Residue replacements in a minibinder against a Desulfonatronum acyl-CoA thioesterase

The target is an acyl-CoA thioesterase from Desulfonatronum.

Target sequence: MEKIQSYINDNDRLARHLGIEIVAVGLGTATARMELAEEHTNSLGMAHGATLFALADLAFAAASNSHGSVAVGVQAGIHFHHSVSSGTLTATAKEVSRSRRLASYLVEVRDASDNLVATFQAMAYRKKEVLSC

Starting binder sequence: SNEEDFKAILRQLNRAIRTVEDPEAVRQLRPQRAAAREALATKADEDAEYSIIARIVNIPVGHGLMDHLRAFVEGLDNPEEGDVDD

All structures here are modeled, so every effect on binding is a prediction and not a measurement.

The first step examines p.Glu49Asp + p.Leu76Phe, and the result is a loss in predicted binding relative to the starting design, which remains the baseline. Originally, binder Glu49 in helix 3 forms a salt bridge with target Arg101 and hydrogen-bonds to and rests against target Tyr125. Binder Leu76 in helix 4 lies against target Leu102, and its backbone hydrogen-bonds to target Arg100. The variant cannot be placed reliably on the target, so its contacts are unknown.

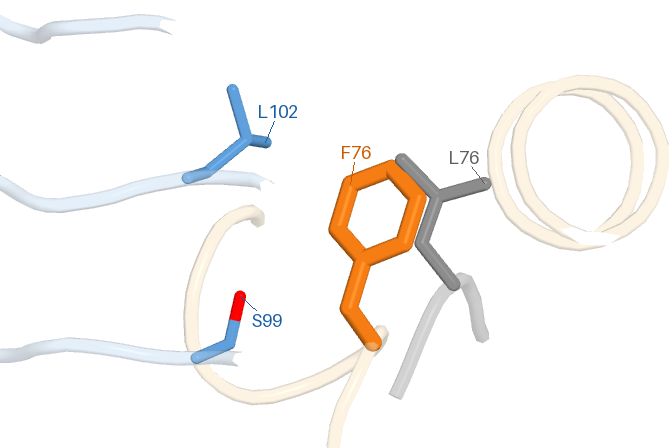
Binder p.Leu76Phe beside target Ser99 and Leu102, with the old side chain gray, the new one orange and target residues blue. Dashes in these pictures mark polar contacts in a single prediction; some don't hold up in repeat predictions, and the text doesn't count them.

Taken alone, p.Glu49Asp likely disfavors complex formation. Again no dependable binding arrangement emerges. Aspartate keeps the charge but is one methylene shorter, which in this background may make target Arg101 and Tyr125 harder to engage.

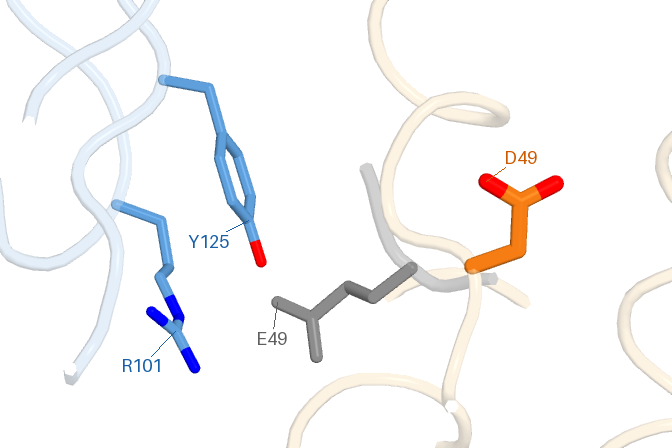
Binder p.Glu49Asp with target Arg101 and Tyr125, the variant overlaid on the earlier design's pose.

Versus the baseline, p.Pro60Leu is predicted to bind far better, and it is carried forward. Neither residue at this helix 3 position keeps contact with the target. The gains appear elsewhere: binder Val61, Leu69 and Phe72 now meet target Gln75, Met123 and Leu102, respectively. Proline lacks a backbone amide hydrogen and distorts helices, so leucine plausibly lets helices 3 and 4 present a better-fitting face to the target's strands.

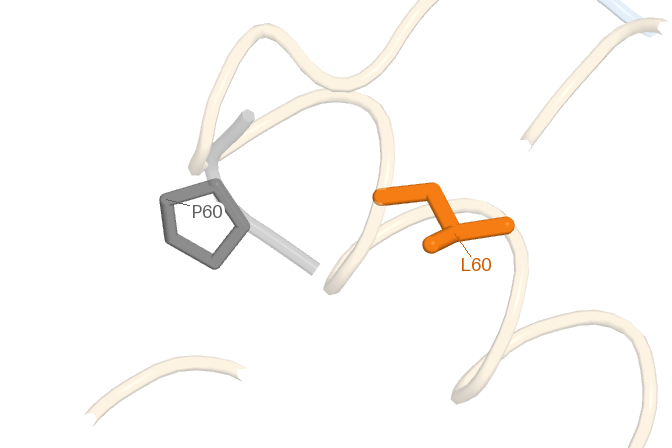
Binder p.Pro60Leu, with the old binder overlaid on the new pose and no target residue near enough to draw.

In the model, p.Val57Leu makes the binder far less sticky toward the target. Binder Val57 in helix 3 only grazes target Val74, Gln75, Leu102 and Met123. Leucine settles against target Val74, and binder Leu76 regains target Leu102, but binder Glu46, Asn58 and Leu69 lose their packing with target Tyr125, Gln75 and Met123, respectively. The larger side chain may prop the surfaces apart.

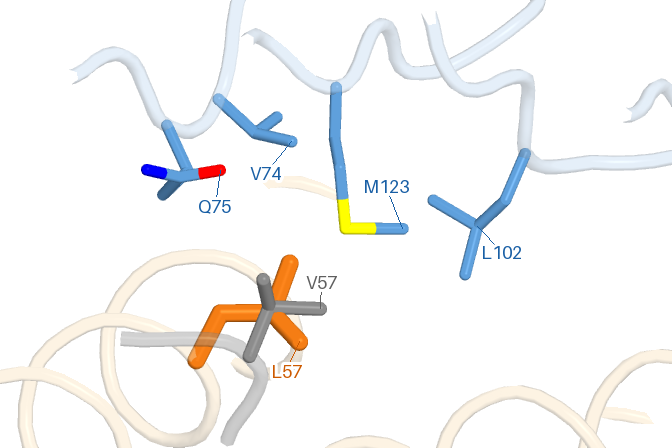
Binder p.Val57Leu among target Val74, Gln75, Leu102 and Met123.

For p.Asp22Asn + p.Arg30Ile, the computed call is no real difference, and the baseline stands. Binder positions 22, in a loop, and 30, in helix 2, have no lasting target contact before or after, which fits the indifference to removing both charges.

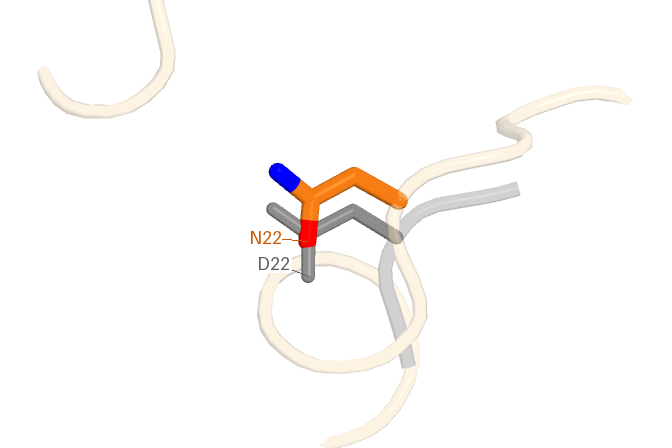
Binder p.Asp22Asn, with no target residue within drawing range.

Predicted affinity for p.Asn58Glu is compromised. Binder Asn58 in helix 3 hydrogen-bonds to the backbone of target Val74 and leans on target Gln75, whereas glutamate holds neither contact. An amide can donate a hydrogen bond to a strand's backbone. A carboxylate cannot, and it costs more to bury, which may explain the loss.

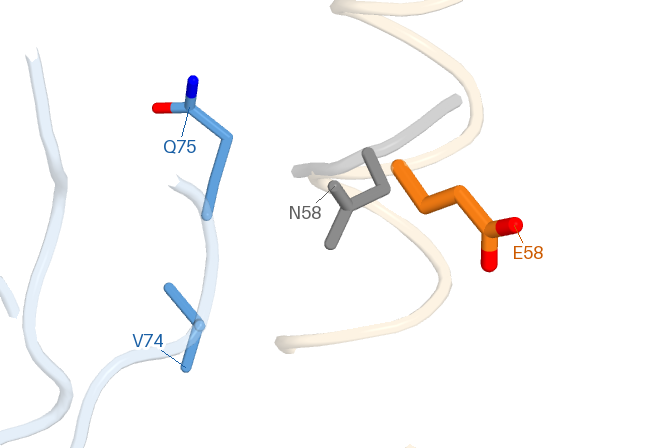
Binder p.Asn58Glu next to target Val74 and Gln75.

The next step examines p.Leu76Gln + p.Asp77Ser, and modeled binding falls below the baseline. Binder Leu76 and Asp77 each make a hydrogen bond with target Arg100, and the aspartate also sits against target Ser99. The new residues merely brush this target loop. Binder Val57 picks up target Met123, and the backbone of binder Val73 bonds to target Ser99, apparently without compensating. Neither replacement can be blamed individually.

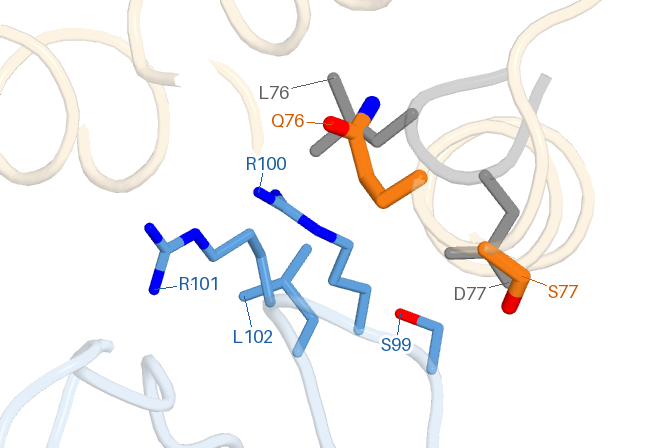
Binder p.Leu76Gln + p.Asp77Ser with target Ser99, Arg100, Arg101 and Leu102.

The replacement p.Ile53Val likely leaves complex formation about the same, and it is not kept. Both side chains at this helix 3 position contact target Leu102 and Tyr125, and binder Leu76 adds a contact with target Arg101. A slightly smaller branched hydrophobe seems sufficient here.

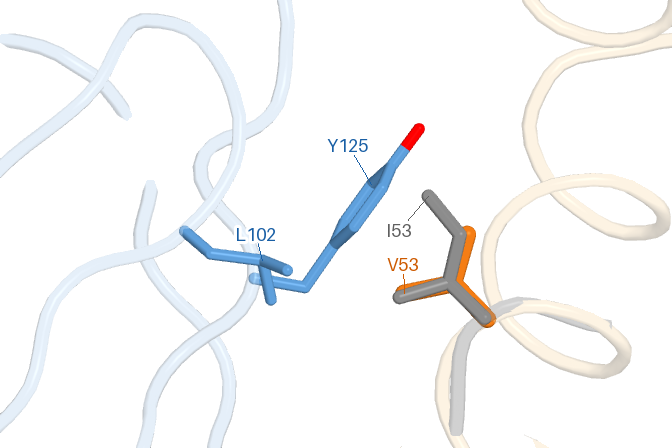
Binder p.Ile53Val beside target Leu102 and Tyr125.

Compared with the baseline, p.Asp5Ser + p.Pro79Asp is expected to bind worse. Binder Asp5 in helix 1 forms salt bridges with target Arg100 and Arg101, while serine only skims the latter. In a binder loop, Pro79 has a faint contact with target Arg100 that aspartate does not keep. Lost charge pairing is the likelier cause, though this step does not isolate it.

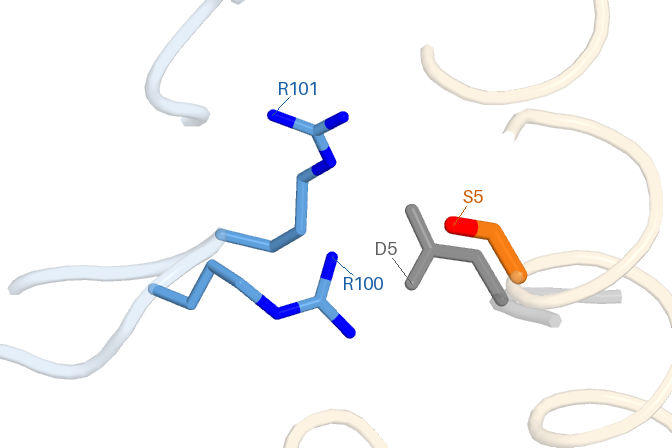
Binder p.Asp5Ser with target Arg100 and Arg101.

As modeled, p.Asp5Ser + p.Asn58Ser renders the binder far less sticky. Binder Ser5 again gives up the salt bridges, and binder Ser58 keeps neither the hydrogen bond to the backbone of target Val74 nor the contact with target Gln75. Serine can donate a hydrogen bond but may be too short to do so here. Weakening two separate anchors could account for the size of the drop.

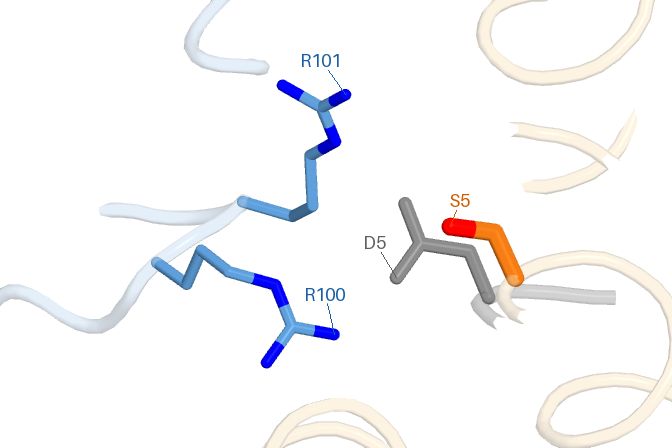
Target Arg100 and Arg101 alongside binder p.Asp5Ser.

For p.Leu69Met + p.Phe72Trp, both in helix 4, the call is worse predicted binding. Methionine preserves the leucine's contact with target Met123, but tryptophan loses the phenylalanine's contact with target Leu102. Binder Val57 and Val73 gain packing, while binder Ala54 leaves target Val74 and binder Leu76 loses its backbone bond to target Arg100. The bulky indole may fit poorly, although the methionine could contribute too.

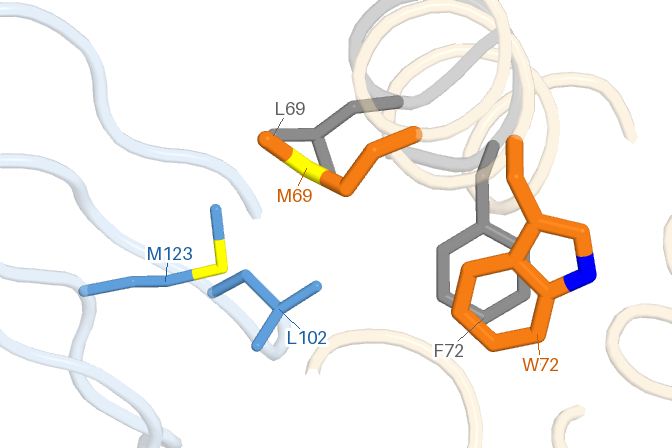
Binder p.Leu69Met + p.Phe72Trp near target Leu102 and Met123.

Computed affinity for p.Ile53Asn is reduced. Asparagine still touches target Leu102 and Tyr125, but it puts a polar amide where isoleucine and valine both offer hydrocarbon, probably at a cost in desolvation. Nearby polar contacts also shift: binder Glu49 trades its salt bridge with target Arg101 for one with target Lys128, which also pairs with binder Asp5, and binder Glu46 gains a hydrogen bond to target Tyr125.

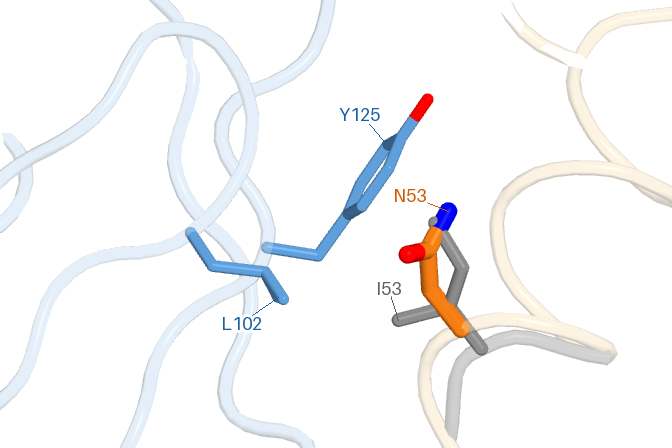
Binder p.Ile53Asn beside target Leu102 and Tyr125.

Examining p.Arg70Gln gives approximate parity with the baseline in predicted binding, and it is not adopted. Neither residue at this helix 4 position engages the target consistently, so the charge seems to matter little.

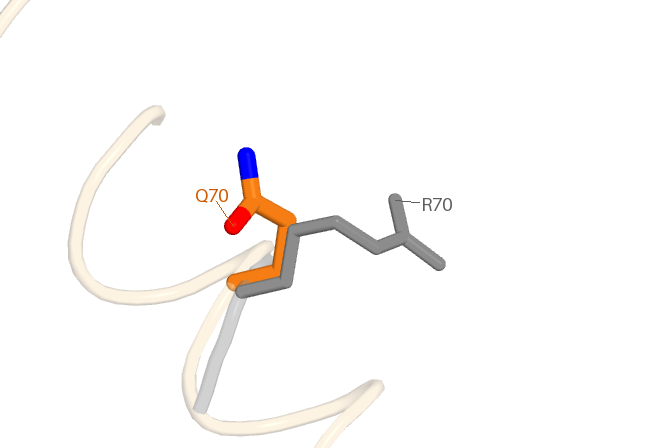
Binder p.Arg70Gln, with no target residue close enough to show.

Applied to the baseline containing Leu60, p.Glu49Asp + p.Leu76Phe likely favors complex formation, and both replacements are carried forward. Binder Asp49 retains the glutamate's interactions with target Arg101 and Tyr125. Binder Phe76 keeps the backbone bond to target Arg100 and adds packing against target Arg101 and Leu102. Binder Asp5 and Ile53 also close in on target Arg101, and binder Val57 on target Met123, although binder Tyr50 loses its hydrogen bond to the backbone of target Gly73.

The broader aromatic surface is a plausible source of the gain, but phenylalanine is not tested alone. Since the same pair is unfavorable in the starting design, its value depends on binder position 60, perhaps because leucine there seats the helices differently.

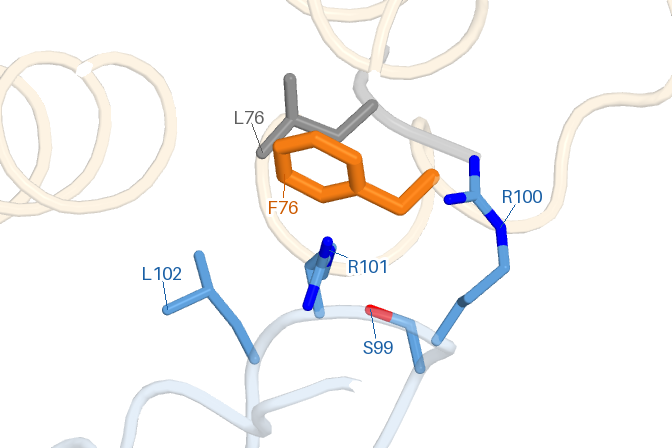
Binder p.Leu76Phe with target Ser99, Arg100, Arg101 and Leu102.

Versus this new baseline, p.Tyr50Met + p.Phe76Tyr is predicted to bind worse. Binder Tyr50 in helix 3 spans target Val72, Val74 and Tyr125, and methionine no longer covers the second of these. Binder Tyr76 keeps its backbone bond and its contact with target Arg101, but lies against target Arg100 in place of Leu102. Binder Val57 gains target Gln75. Each replacement gives up a hydrophobic contact, so either could be responsible.

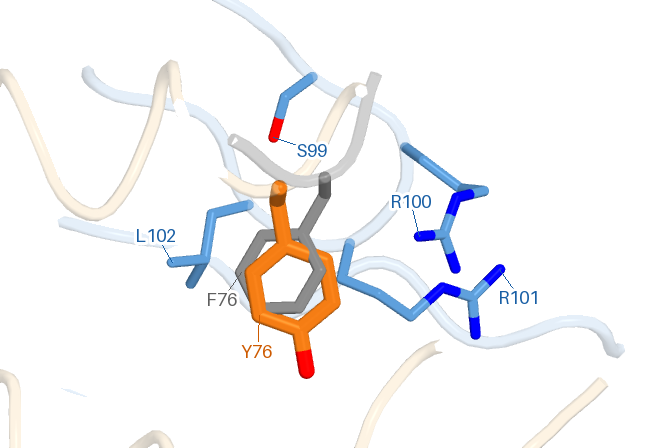
Binder p.Phe76Tyr with target Ser99, Arg100, Arg101 and Leu102.

With p.Val57Ala, the modeled binder becomes far less sticky toward the target. Binder Val57 now nestles against target Leu102 and Met123, whereas alanine scarcely reaches target Gln75 and Met123. Despite some new contacts elsewhere, binder Asp49 loses its salt bridge with target Arg101, binder Ile53 its packing with that arginine, and binder Glu46 its packing with target Lys128. Together with the leucine result, this suggests a site with little tolerance for a change in size.

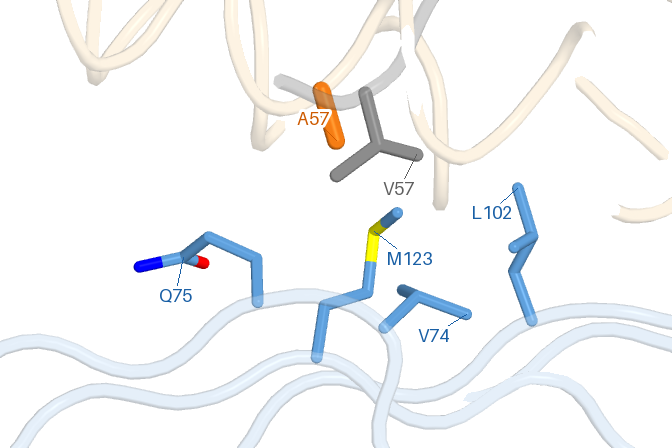
Binder p.Val57Ala among target Val74, Gln75, Leu102 and Met123.

For p.Arg70Gln on the current baseline, the computed call is again no real difference, and arginine stays. The arginine has no persistent target contact, and glutamine makes only a glancing one with target Ser97.

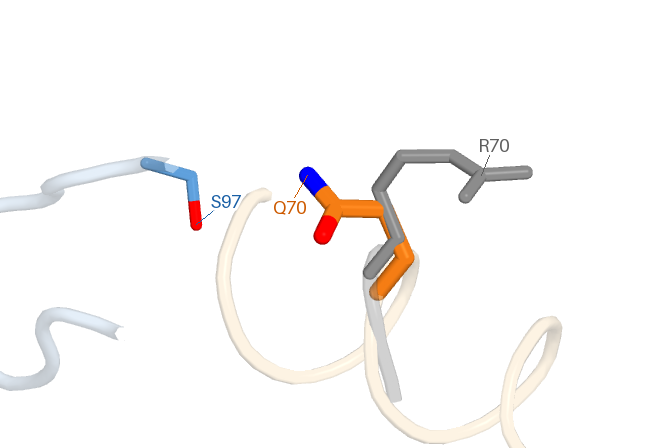
Binder p.Arg70Gln near target Ser97.

The best design overall carries p.Glu49Asp + p.Pro60Leu + p.Leu76Phe. It is predicted to bind far better than the start, with a confidently modeled interface.

Final binder sequence: SNEEDFKAILRQLNRAIRTVEDPEAVRQLRPQRAAAREALATKADEDADYSIIARIVNILVGHGLMDHLRAFVEGFDNPEEGDVDD

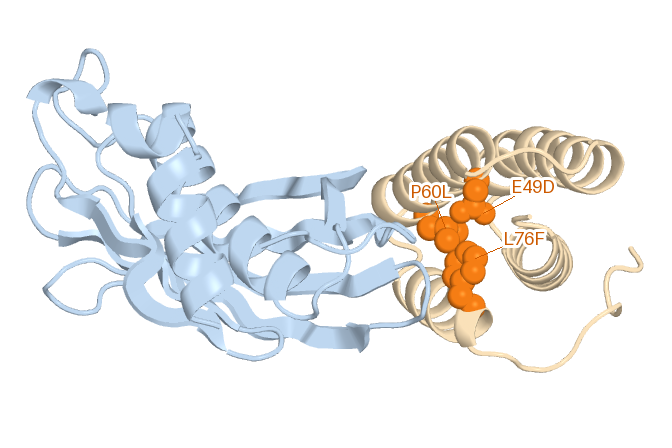
The whole final complex, with the target pale blue, the binder pale orange and side chains that differ from the start as orange spheres.

The predictions favor a binder that covers the target's strand residues Val72, Val74, Leu102, Met123 and Tyr125 with a closely fitted hydrophobic face. On binder helix 3, that means aromatic Tyr50, isoleucine or valine at 53, small Ala54 and valine at 57, with leucine in place of proline at 60 as indirect support. Binder helix 4 adds Leu69, Phe72, Val73 and Phe76. Binder Asn58 supplies an amide for the backbone of target Val74 and joins binder Val61 against target Gln75.

They also favor acidic side chains facing the target's basic loop residues Arg100, Arg101 and Lys128: binder Asp5, Glu46, Asp49 and Asp77, helped by polar Asn2. The binder's Asp49 and Phe76 pair is favored only with Leu60 present, while its positions 22, 30 and 70 tolerate the replacements tried. The models argue against resizing binder Val57, making position 53 polar or replacing Asn58. Less certainly, because the evidence comes from paired replacements, they also discourage removing the binder's acids at 5 and 77, losing the ring at 50, enlarging 72 or adding polarity at 76.